# Designing a nanobody against a bacterial putative N-acetyltransferase

Target, a putative N-acetyltransferase from bacteria: MTARFQDRRGRTVEVRPYRPEDRESLLQMYRTFDPAHRAQGIPPLHPLRLVEWVDLLTREGLNVVAIHAGRVVGHAVLMPERDGAYELAIFVHQDYQGAGIGARLIEAVLQVGRERGVRRVWLTVEPWNTRAIAAYRRAGFRRTAADPWEEVWELTLDAPTDQSCGS

Starting nanobody, numbered sequentially along the chain: EVKLVESGGGLVQPGGSLRLSCAASGSISSLHYLGWYRQTPGKQRDLVADIVGQTRLLYGDSVKGRFTISRDNTKNTVYLQMNSLKPEDTAVYYCYGKRLFSPPYWGQGTQVTVSS

Folding the sequences together gives this model.
Amino acid sequence: MTARFQDRRGRTVEVRPYRPEDRESLLQMYRTFDPAHRAQGIPPLHPLRLVEWVDLLTREGLNVVAIHAGRVVGHAVLMPERDGAYELAIFVHQDYQGAGIGARLIEAVLQVGRERGVRRVWLTVEPWNTRAIAAYRRAGFRRTAADPWEEVWELTLDAPTDQSCGS
Amino acid sequence: EVKLVESGGGLVQPGGSLRLSCAASGSISSLHYLGWYRQTPGKQRDLVADIVGQTRLLYGDSVKGRFTISRDNTKNTVYLQMNSLKPEDTAVYYCYGKRLFSPPYWGQGTQVTVSS
């Protein structure tokens, strides 16, 4: 699936599944990422750890990217857990935050998850991150745990509705 | 929430060995990355070793073959065995842990000095 839209600042953004050709642009996005302006997760700061982390996510997870002007400007990933659940994370480069890209990434990665048979998705979010929480609530997540520093939100995905007839 | 406390630093001669320990106040089984960084004055923290995904060991090039990272989940502790120490290994060593997407937890650091 591929979706094109204009963000709130008038930039044309494409959201689509990650491709191996995106690897260097994704690494460059993270190399310029400002952890102080993060929307949710925080990538490793050490260059060797960053490369290993990106390669882990793209190898083992379900990944979507946001593209502007040929460059990756956002990334969403579903990472499998040992119990069959998937952890969701969203990263949007600081120059592109606050423009609706995160919500589009959430929609896209959850759709990839449904198509791949993902049933249980969870995430963590800081309680004061009201924008992210609102986006997760609109996507159907519900809070299942909380402490003063973080909340756990979960979503059960429905099976795909488009099945082959026959038996 | 995880609090990390390092121990085992000190002065050692070149060619010697030292074992660092890092005790955690929370369960280390929830940490996707668990390991050690080091820092010399004026430089960024450099990766020494970590355990990724509970089982995969990763070492920085300068310590590979000389350092060994291990964990004991029953003691909630990670260890760094440092052998064949060189003056270049002199640094403050920090324990760190991180869930896959959360901010890292850092210890206070322990000084390792390799000098004759």
């Amino acid at each position: 699936m591929t979706a094109r839209f204009q963000d709130r600042r008038g930039r044309t953004v494409e959201v689509r599944p990650y491709r191996p050709e995106d690897r260097e642009s994704l690494l460059q996005m993270y190399r310029t990422f400002d952890p102080a302006h993060r929307a949710q997760g925080i990538p490793p700061l050490h260059p060797l750890r960053l490369v290993e982390w990106v390669d882990l996510l793209t190898r083992e997870g379900l990944n979507v990217v946001a593209i502007h002007a040929g460059r990756v400007v956002g990334h969403a990933v579903l990472m499998p857990e040992r119990d069959g659940a998937y952890e969701l994370a969203i990263f949007v480069h600081q120059d592109y935050q606050g423009a609706g890209i995160g919500a589009r990434l959430i929609e896209a990665v959850l759709q990839v998850g449904r198509e791949r048979g993902v049933r249980r998705v969870w995430l963590t979010v800081e309680p004061w991150n009201t924008r992210a929480i609102a986006a997760y609530r609109r996507a159907g997540f519900r809070r299942t745990a909380a402490d003063p520093w973080e909340e756990v939100w979960e979503l059960t995905l429905d099976a795909p509705t488009d099945q082959s007839c026959g038996s | 929430e995880v609090k990390l406390v390092e121990s085992g630093g000190g002065l050692v001669q070149p060619g010697g060995s030292l074992r660092l320990s890092c005790a955690a106040s929370g369960s280390i089984s929830s940490l996707h990355y668990l390991g050690w960084y080091r820092q010399t004055p004026g430089k960024q923290r450099d990766l020494v070793a970590d355990i990724v995904g509970q089982t995969r060991l990763l070492y920085g090039d300068s310590v590979k073959g000389r350092f060994t990272i291990s964990r004991d989940n029953t003691k909630n502790t990670v260890y760094l065995q440092m052998n064949s120490l060189k003056p270049e290994d002199t640094a403050v060593y920090y324990c760190y842990g991180k869930r896959l997407f959360s901010p890292p937890y850092w210890g206070q650091g322990t000084q390792v000095t390799v000098s004759s």

All structures and outcomes here are model predictions, and none has been checked by experiment.

## 1. F101->H

The substitution F101->H, in the binder's CDR3, is predicted to destabilize the complex. F101 packs against the target's W53, L57, V77, M79, E87, A89 and F91, and forms a backbone-to-backbone hydrogen bond with target I42. With histidine, the model cannot place the binder reliably. A smaller, polar ring is probably a poor match for this largely hydrophobic pocket, and F101 stays.

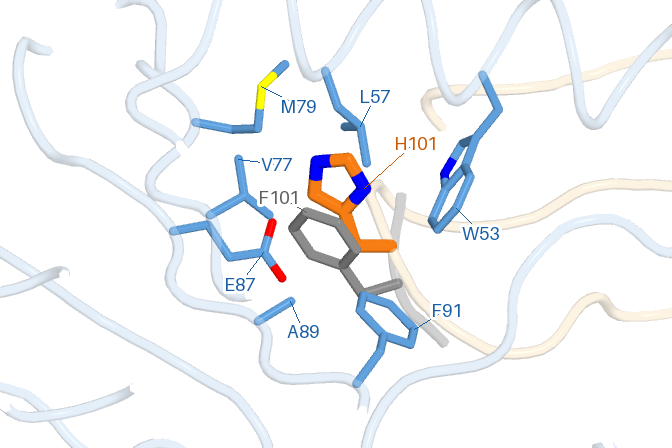
F101->H laid onto the earlier pose near W53, M79 and F91, with the old side chain gray, the new one orange and target residues blue. Here and below, any dashes link polar atoms that lie close in one sampled model; the text counts only contacts that most of the models share.

## 2. S102->G

With S102->G, the candidate scores about level with the starting design. This CDR3 serine only grazes the target's I42 and T124, and glycine is similarly distant from Q40 and I42. Elsewhere, binder Y37 gains a hydrogen bond to target R49, while binder L58 and P103 lose their packing. The serine side chain seems to contribute little, but the substitution is not kept.

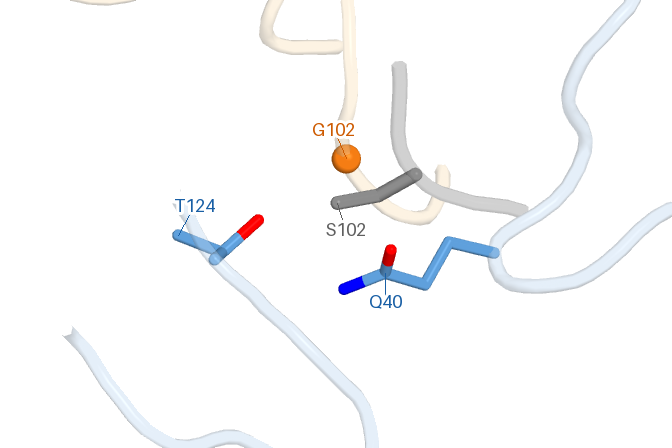
S102->G, shown with target Q40 and T124.

## 3. S102->H

S102->H weakens the modelled interaction. Serine's light touch on target I42 and T124 gives way to a complex with no dependable pose. Since glycine is tolerated, a reasonable inference is that this position, next to the pocket-filling F101, has little room for a ring. Serine remains.

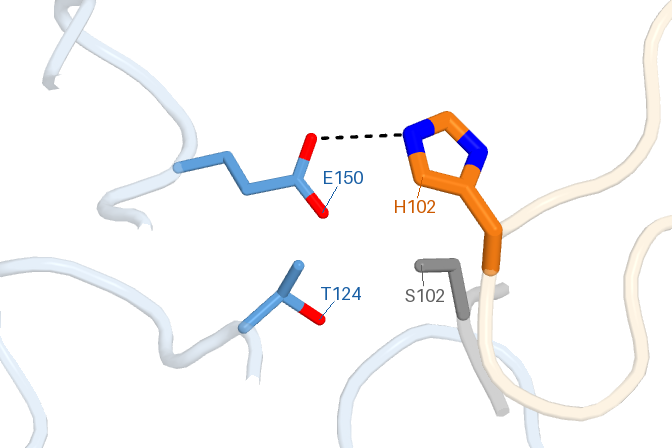
S102->H beside the target's T124 and E150.

## 4. P103->R

P103->R, also in CDR3, leaves predicted binding about unchanged. Proline rests against target I42. Arginine instead forms a salt bridge with the target's D147, packs against W149 and E150, and makes a backbone hydrogen bond with E150.

A positive charge suits this acidic patch, and binder F101 also gains packing on I42. However, binder K98 loses its hydrogen bond to I42, and binder L47 and L58 lose packing on target H46 and R49, respectively. Gains and losses appear to cancel, and proline stays.

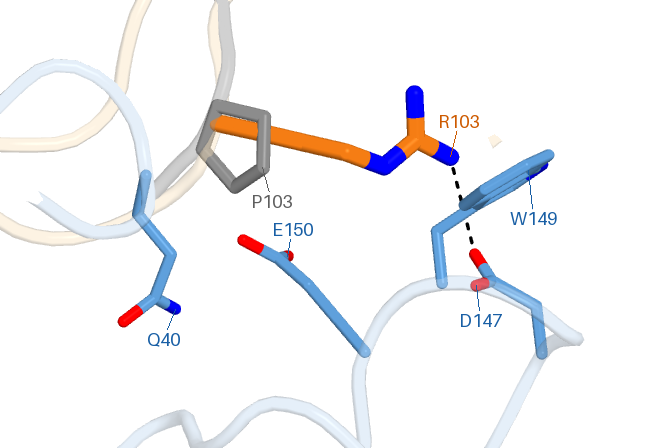
P103->R near target Q40, D147, W149 and E150, with the old binder laid onto the new pose.

## 5. F101->L

The candidate carrying F101->L is predicted to bind more weakly. Phenylalanine fills the target pocket around L57, V77 and M79, whereas leucine yields no trustworthy placement. Leucine is hydrophobic too, so the site probably also needs the size and flat shape of the ring. The substitution is dropped.

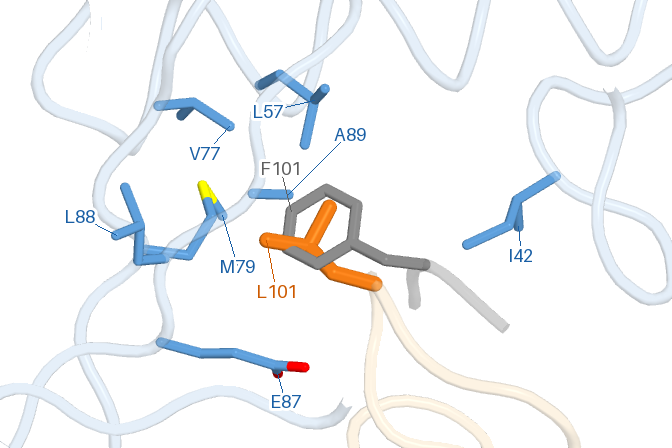
F101->L among the target's I42, L57, V77, M79 and A89.

## 6. F101->Y

F101->Y scores below the best design so far, which is still the starting sequence. Tyrosine preserves the ring that packs against target W53, M79 and F91, yet the pose becomes uncertain. Its added hydroxyl may be hard to bury among nonpolar side chains. Phenylalanine is retained.

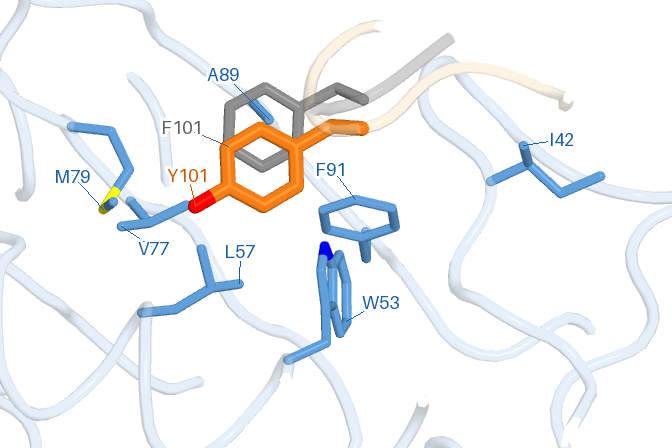
F101->Y laid onto the earlier pose, with target W53, L57, V77, M79 and F91.

## 7. S102->L

S102->L is predicted to destabilize the complex. Where serine lies loosely beside target I42 and T124, leucine leaves the binder without a settled position. Polar histidine and nonpolar leucine both fare worse while glycine does not, which points to size as the likely limit. Serine is kept.

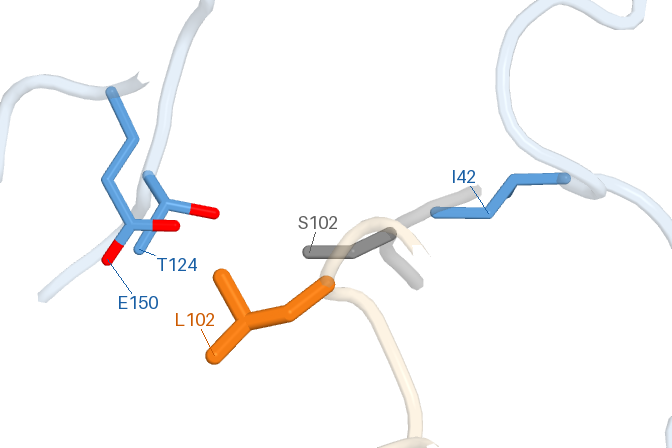
S102->L next to target I42, T124 and E150.

## 8. F101->R

The modelled interaction gets weaker with F101->R, and no reliable pose replaces the packing of phenylalanine. Although the pocket includes the target's acidic E87, most of its lining is nonpolar. Burying a charged group there is probably costly, and the candidate is set aside.

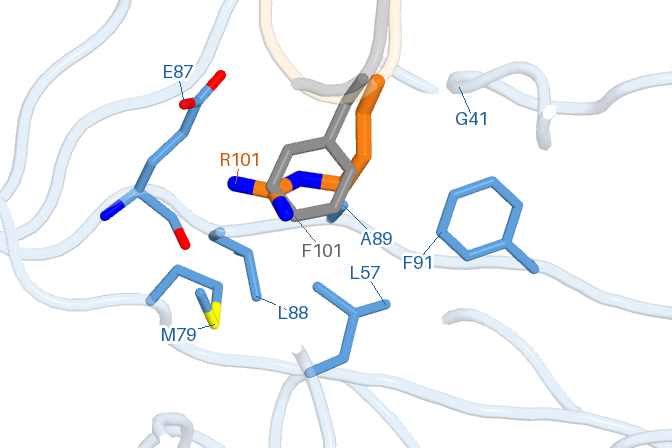
F101->R laid onto the earlier pose, near target L57, M79, E87 and F91.

## 9. F101->P

F101->P is predicted to bind more weakly than the starting design. Again the model cannot settle on a pose. Proline is too short to fill the space phenylalanine occupies, and it restricts the backbone at a residue that hydrogen-bonds to target I42. Either could matter, and F101 is left in place.

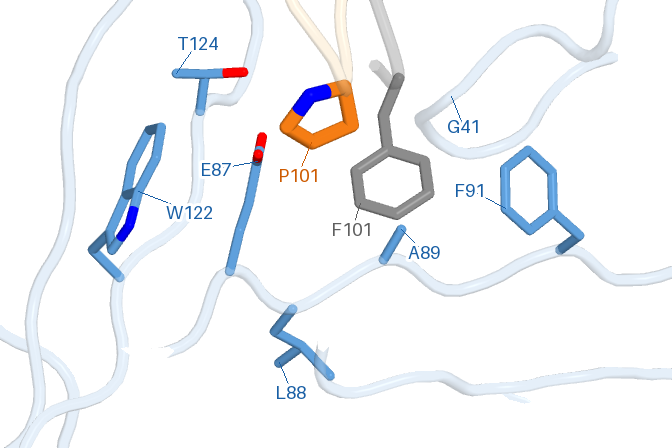
F101->P laid onto the earlier pose, with the target's G41, E87, A89 and F91.

## 10. R56->Y

R56->Y, in CDR2, makes no clear difference to predicted binding. The binder's arginine forms a salt bridge with target E52 but also lies near the like-charged target R59. Tyrosine makes no lasting contact, so an attraction and a repulsion disappear together, perhaps offsetting each other.

Elsewhere, binder Y37 and Y96 gain hydrogen bonds to target R49, while binder K98, F101 and P103 lose bonds or packing with target I42. The starting design remains the best so far.

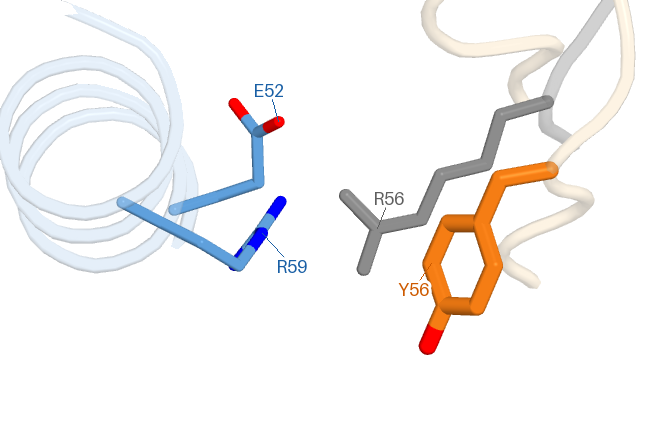
R56->Y, shown with target E52 and R59.

## 11. K98->Q

K98->Q, in CDR3, is predicted to stabilize the complex. Lysine hydrogen-bonds to the backbone of target I42, and glutamine bonds to the backbone of neighbouring G41 instead. Binder Y96 now packs against and hydrogen-bonds to target R49, though binder L58 loses its packing on R49 and F101 its backbone bond to I42.

A neutral amide can still engage the target's loop, and may be easier to accommodate than a positive charge on a face that includes R49. This candidate becomes the best design so far.

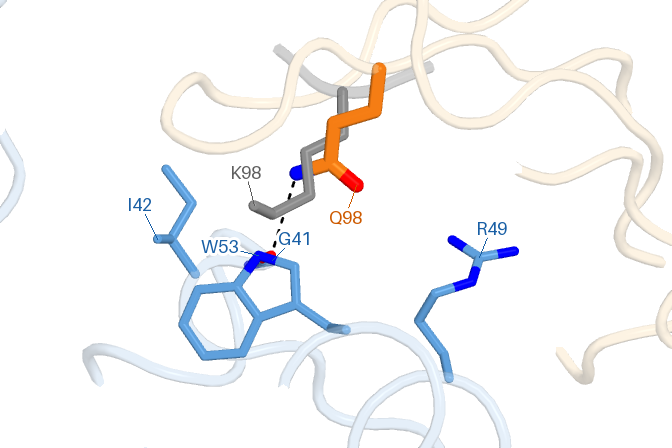
K98->Q with the target's G41, I42, R49 and W53.

## 12. P103->M

Added to the Q98 design, P103->M weakens the modelled interaction. Proline here only brushes target Q40 and I42. Methionine packs against Q40, but binder Q98 loses its hydrogen bond to target G41. Proline may help shape CDR3, with methionine lacking the compensating salt bridge that arginine found earlier. P103 stays.

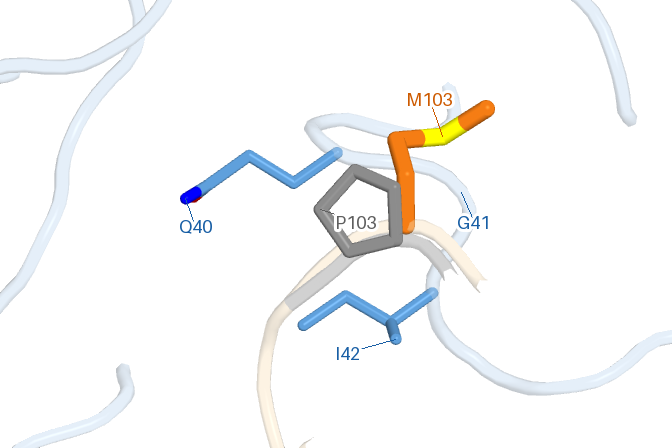
P103->M beside target Q40, G41 and I42.

## 13. V52->A

With V52->A, in CDR2, the nanobody is predicted to bind far more tightly. The binder's valine makes only glancing contact with the target's E52, whereas alanine packs against target R49. Binder R56 gains a backbone hydrogen bond to R49, and binder Y33 packs against target P44. The smaller side chain plausibly lets CDR2 settle closer to the helix carrying R49.

The gain comes despite some costs: binder Y96 loses its contacts with R49, Q98 loses its bond to target G41, and binder E1 approaches the like-charged target D147. The best design so far now carries V52->A/K98->Q.

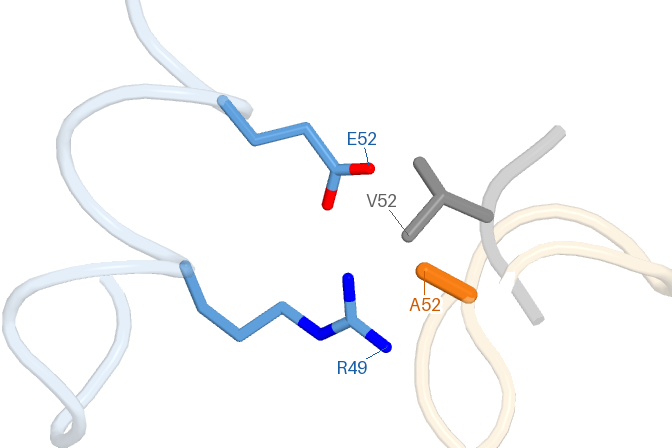
V52->A near the target's R49 and E52.

## 14. S102->G

On this new background, S102->G scores about the same as the best design so far. Serine now hydrogen-bonds to target T124, while glycine merely skims I42. Losing that bond has no clear cost, consistent with a position where smallness matters more than the hydroxyl. Serine is carried forward.

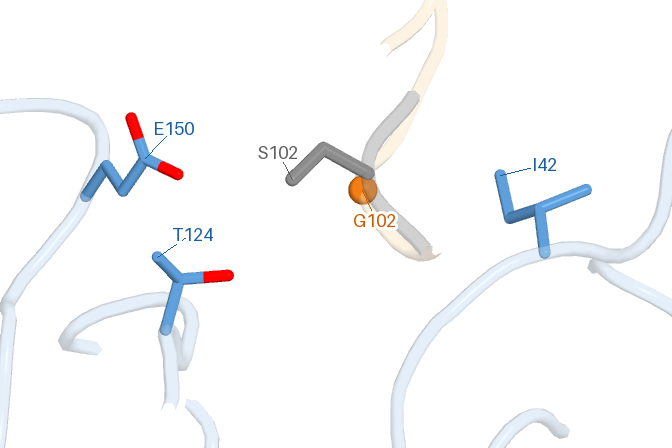
S102->G with target I42, T124 and E150.

## 15. I51->R

I51->R, in CDR2, is predicted to destabilize the complex. Isoleucine has only marginal contact with target R49, and arginine holds no steady contact at all. The interactions that arrived with A52 go: binder A52 and R56 lose their packing and backbone bond with R49, and Y33 leaves target P44.

New contacts from binder D46, L47 and Q98, to target H46, L48 and G41 respectively, do not make up for this. Isoleucine probably supports the shape of CDR2, and it is retained.

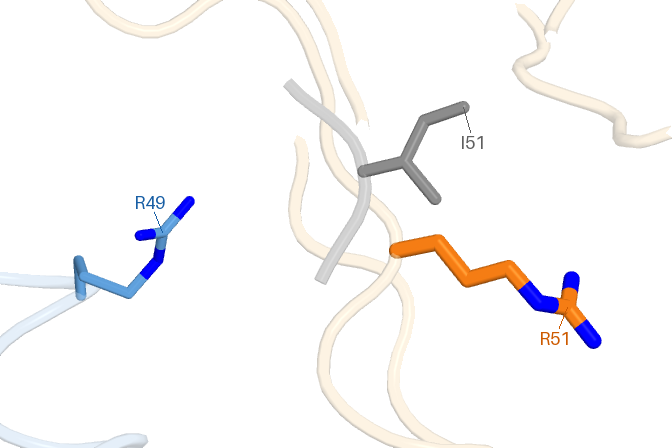
I51->R, shown with target R49.

## 16. H32->Y

The modelled interaction holds roughly steady with H32->Y, in CDR1. In the current design, histidine scarcely reaches the target's L56, while tyrosine packs against it. An aromatic ring is a reasonable partner for leucine, but this contact apparently adds little. The substitution is not adopted.

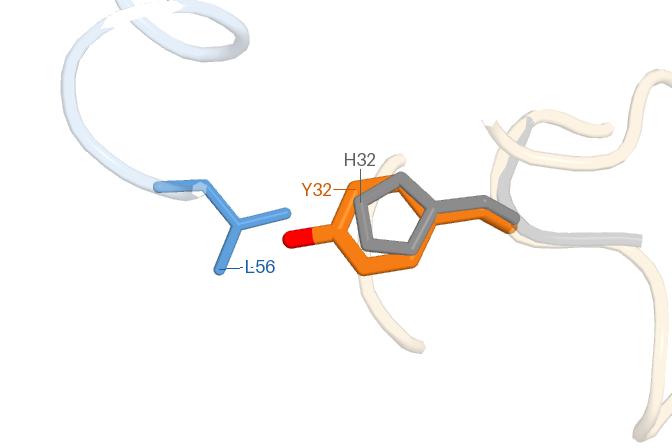
H32->Y beside the target's L56.

## 17. R56->F

R56->F scores below the best design so far. Phenylalanine keeps the backbone hydrogen bond to target R49 but gives up arginine's salt bridge and packing with target E52. Binder L100 loses packing on target W53 and L57, while it and binder H32 gain packing on target L56. Binder E1 also moves away from target D147.

Tyrosine was tolerated here before Q98 and A52 were introduced, so arginine may matter more in the present arrangement, although the two rings are not compared on one background. R56 stays.

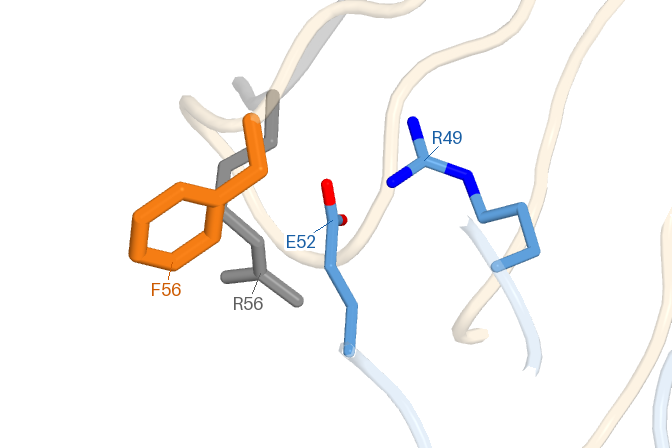
R56->F with the target's R49 and E52.

## 18. F101->Y

In the design carrying A52 and Q98, F101->Y is predicted to bind more weakly. This time a pose is available: tyrosine keeps the backbone bond to target I42 and much of the pocket packing, but loses target W53 and V77. Binder L100 trades target L57 and M79 for L56, and binder R56 loses packing on target E52. The hydroxyl seems to disturb how the ring and its neighbour sit, and phenylalanine is kept.

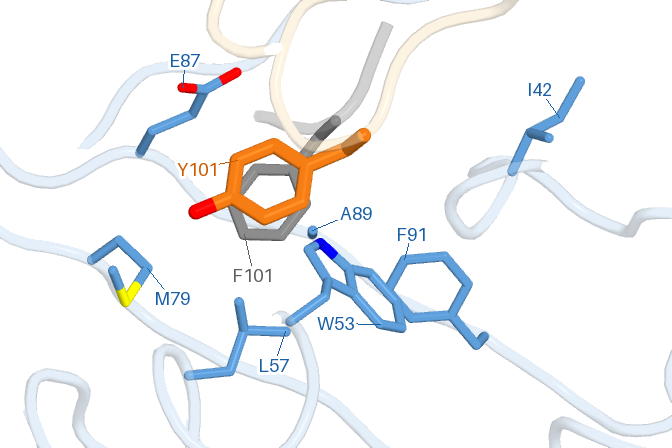
F101->Y among target I42, W53, L57, M79, A89 and F91.

## What the predictions favor

The overall best design carries V52->A/K98->Q. It scores far above the starting nanobody, and its interface is modelled with confidence.

Final sequence: EVKLVESGGGLVQPGGSLRLSCAASGSISSLHYLGWYRQTPGKQRDLVADIAGQTRLLYGDSVKGRFTISRDNTKNTVYLQMNSLKPEDTAVYYCYGQRLFSPPYWGQGTQVTVSS

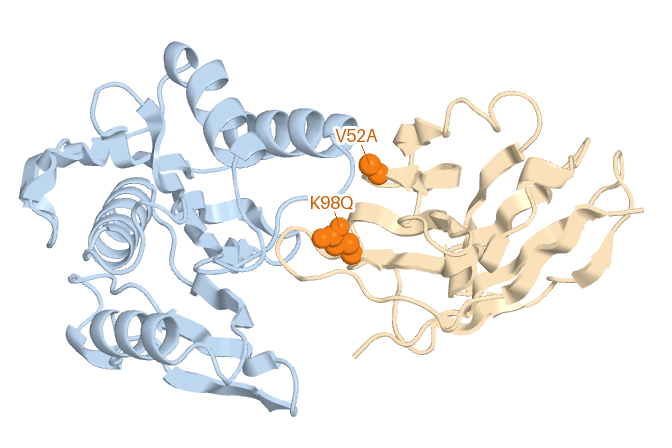
The whole final complex, with the target pale blue, the binder pale orange and the side chains that differ from the start as orange spheres.

The predictions favor phenylalanine at binder position 101, filling the target pocket lined by W53, L57, V77, M79, A89 and F91. Every replacement tried scores lower, even tyrosine. Binder L100 extends this hydrophobic contact, and R99 pairs with target E150, though neither is varied.

The other main contact region surrounds target R49. Here the models favor a small alanine at binder position 52, the largest predicted gain, supported by isoleucine at 51 and by arginine at 56 pairing with target E52. Binder D50 forms a salt bridge with R49, and Y33 and L58 pack against it. Neutral glutamine is preferred to lysine at 98, although its bond to target G41 does not persist in the final design.

Position 102 is best kept small, as serine or glycine. The predictions argue against bulk there, methionine at 103, arginine at 51 and phenylalanine at 56. Extra contacts alone, such as those of arginine at 103 or tyrosine at 32, bring no predicted advantage.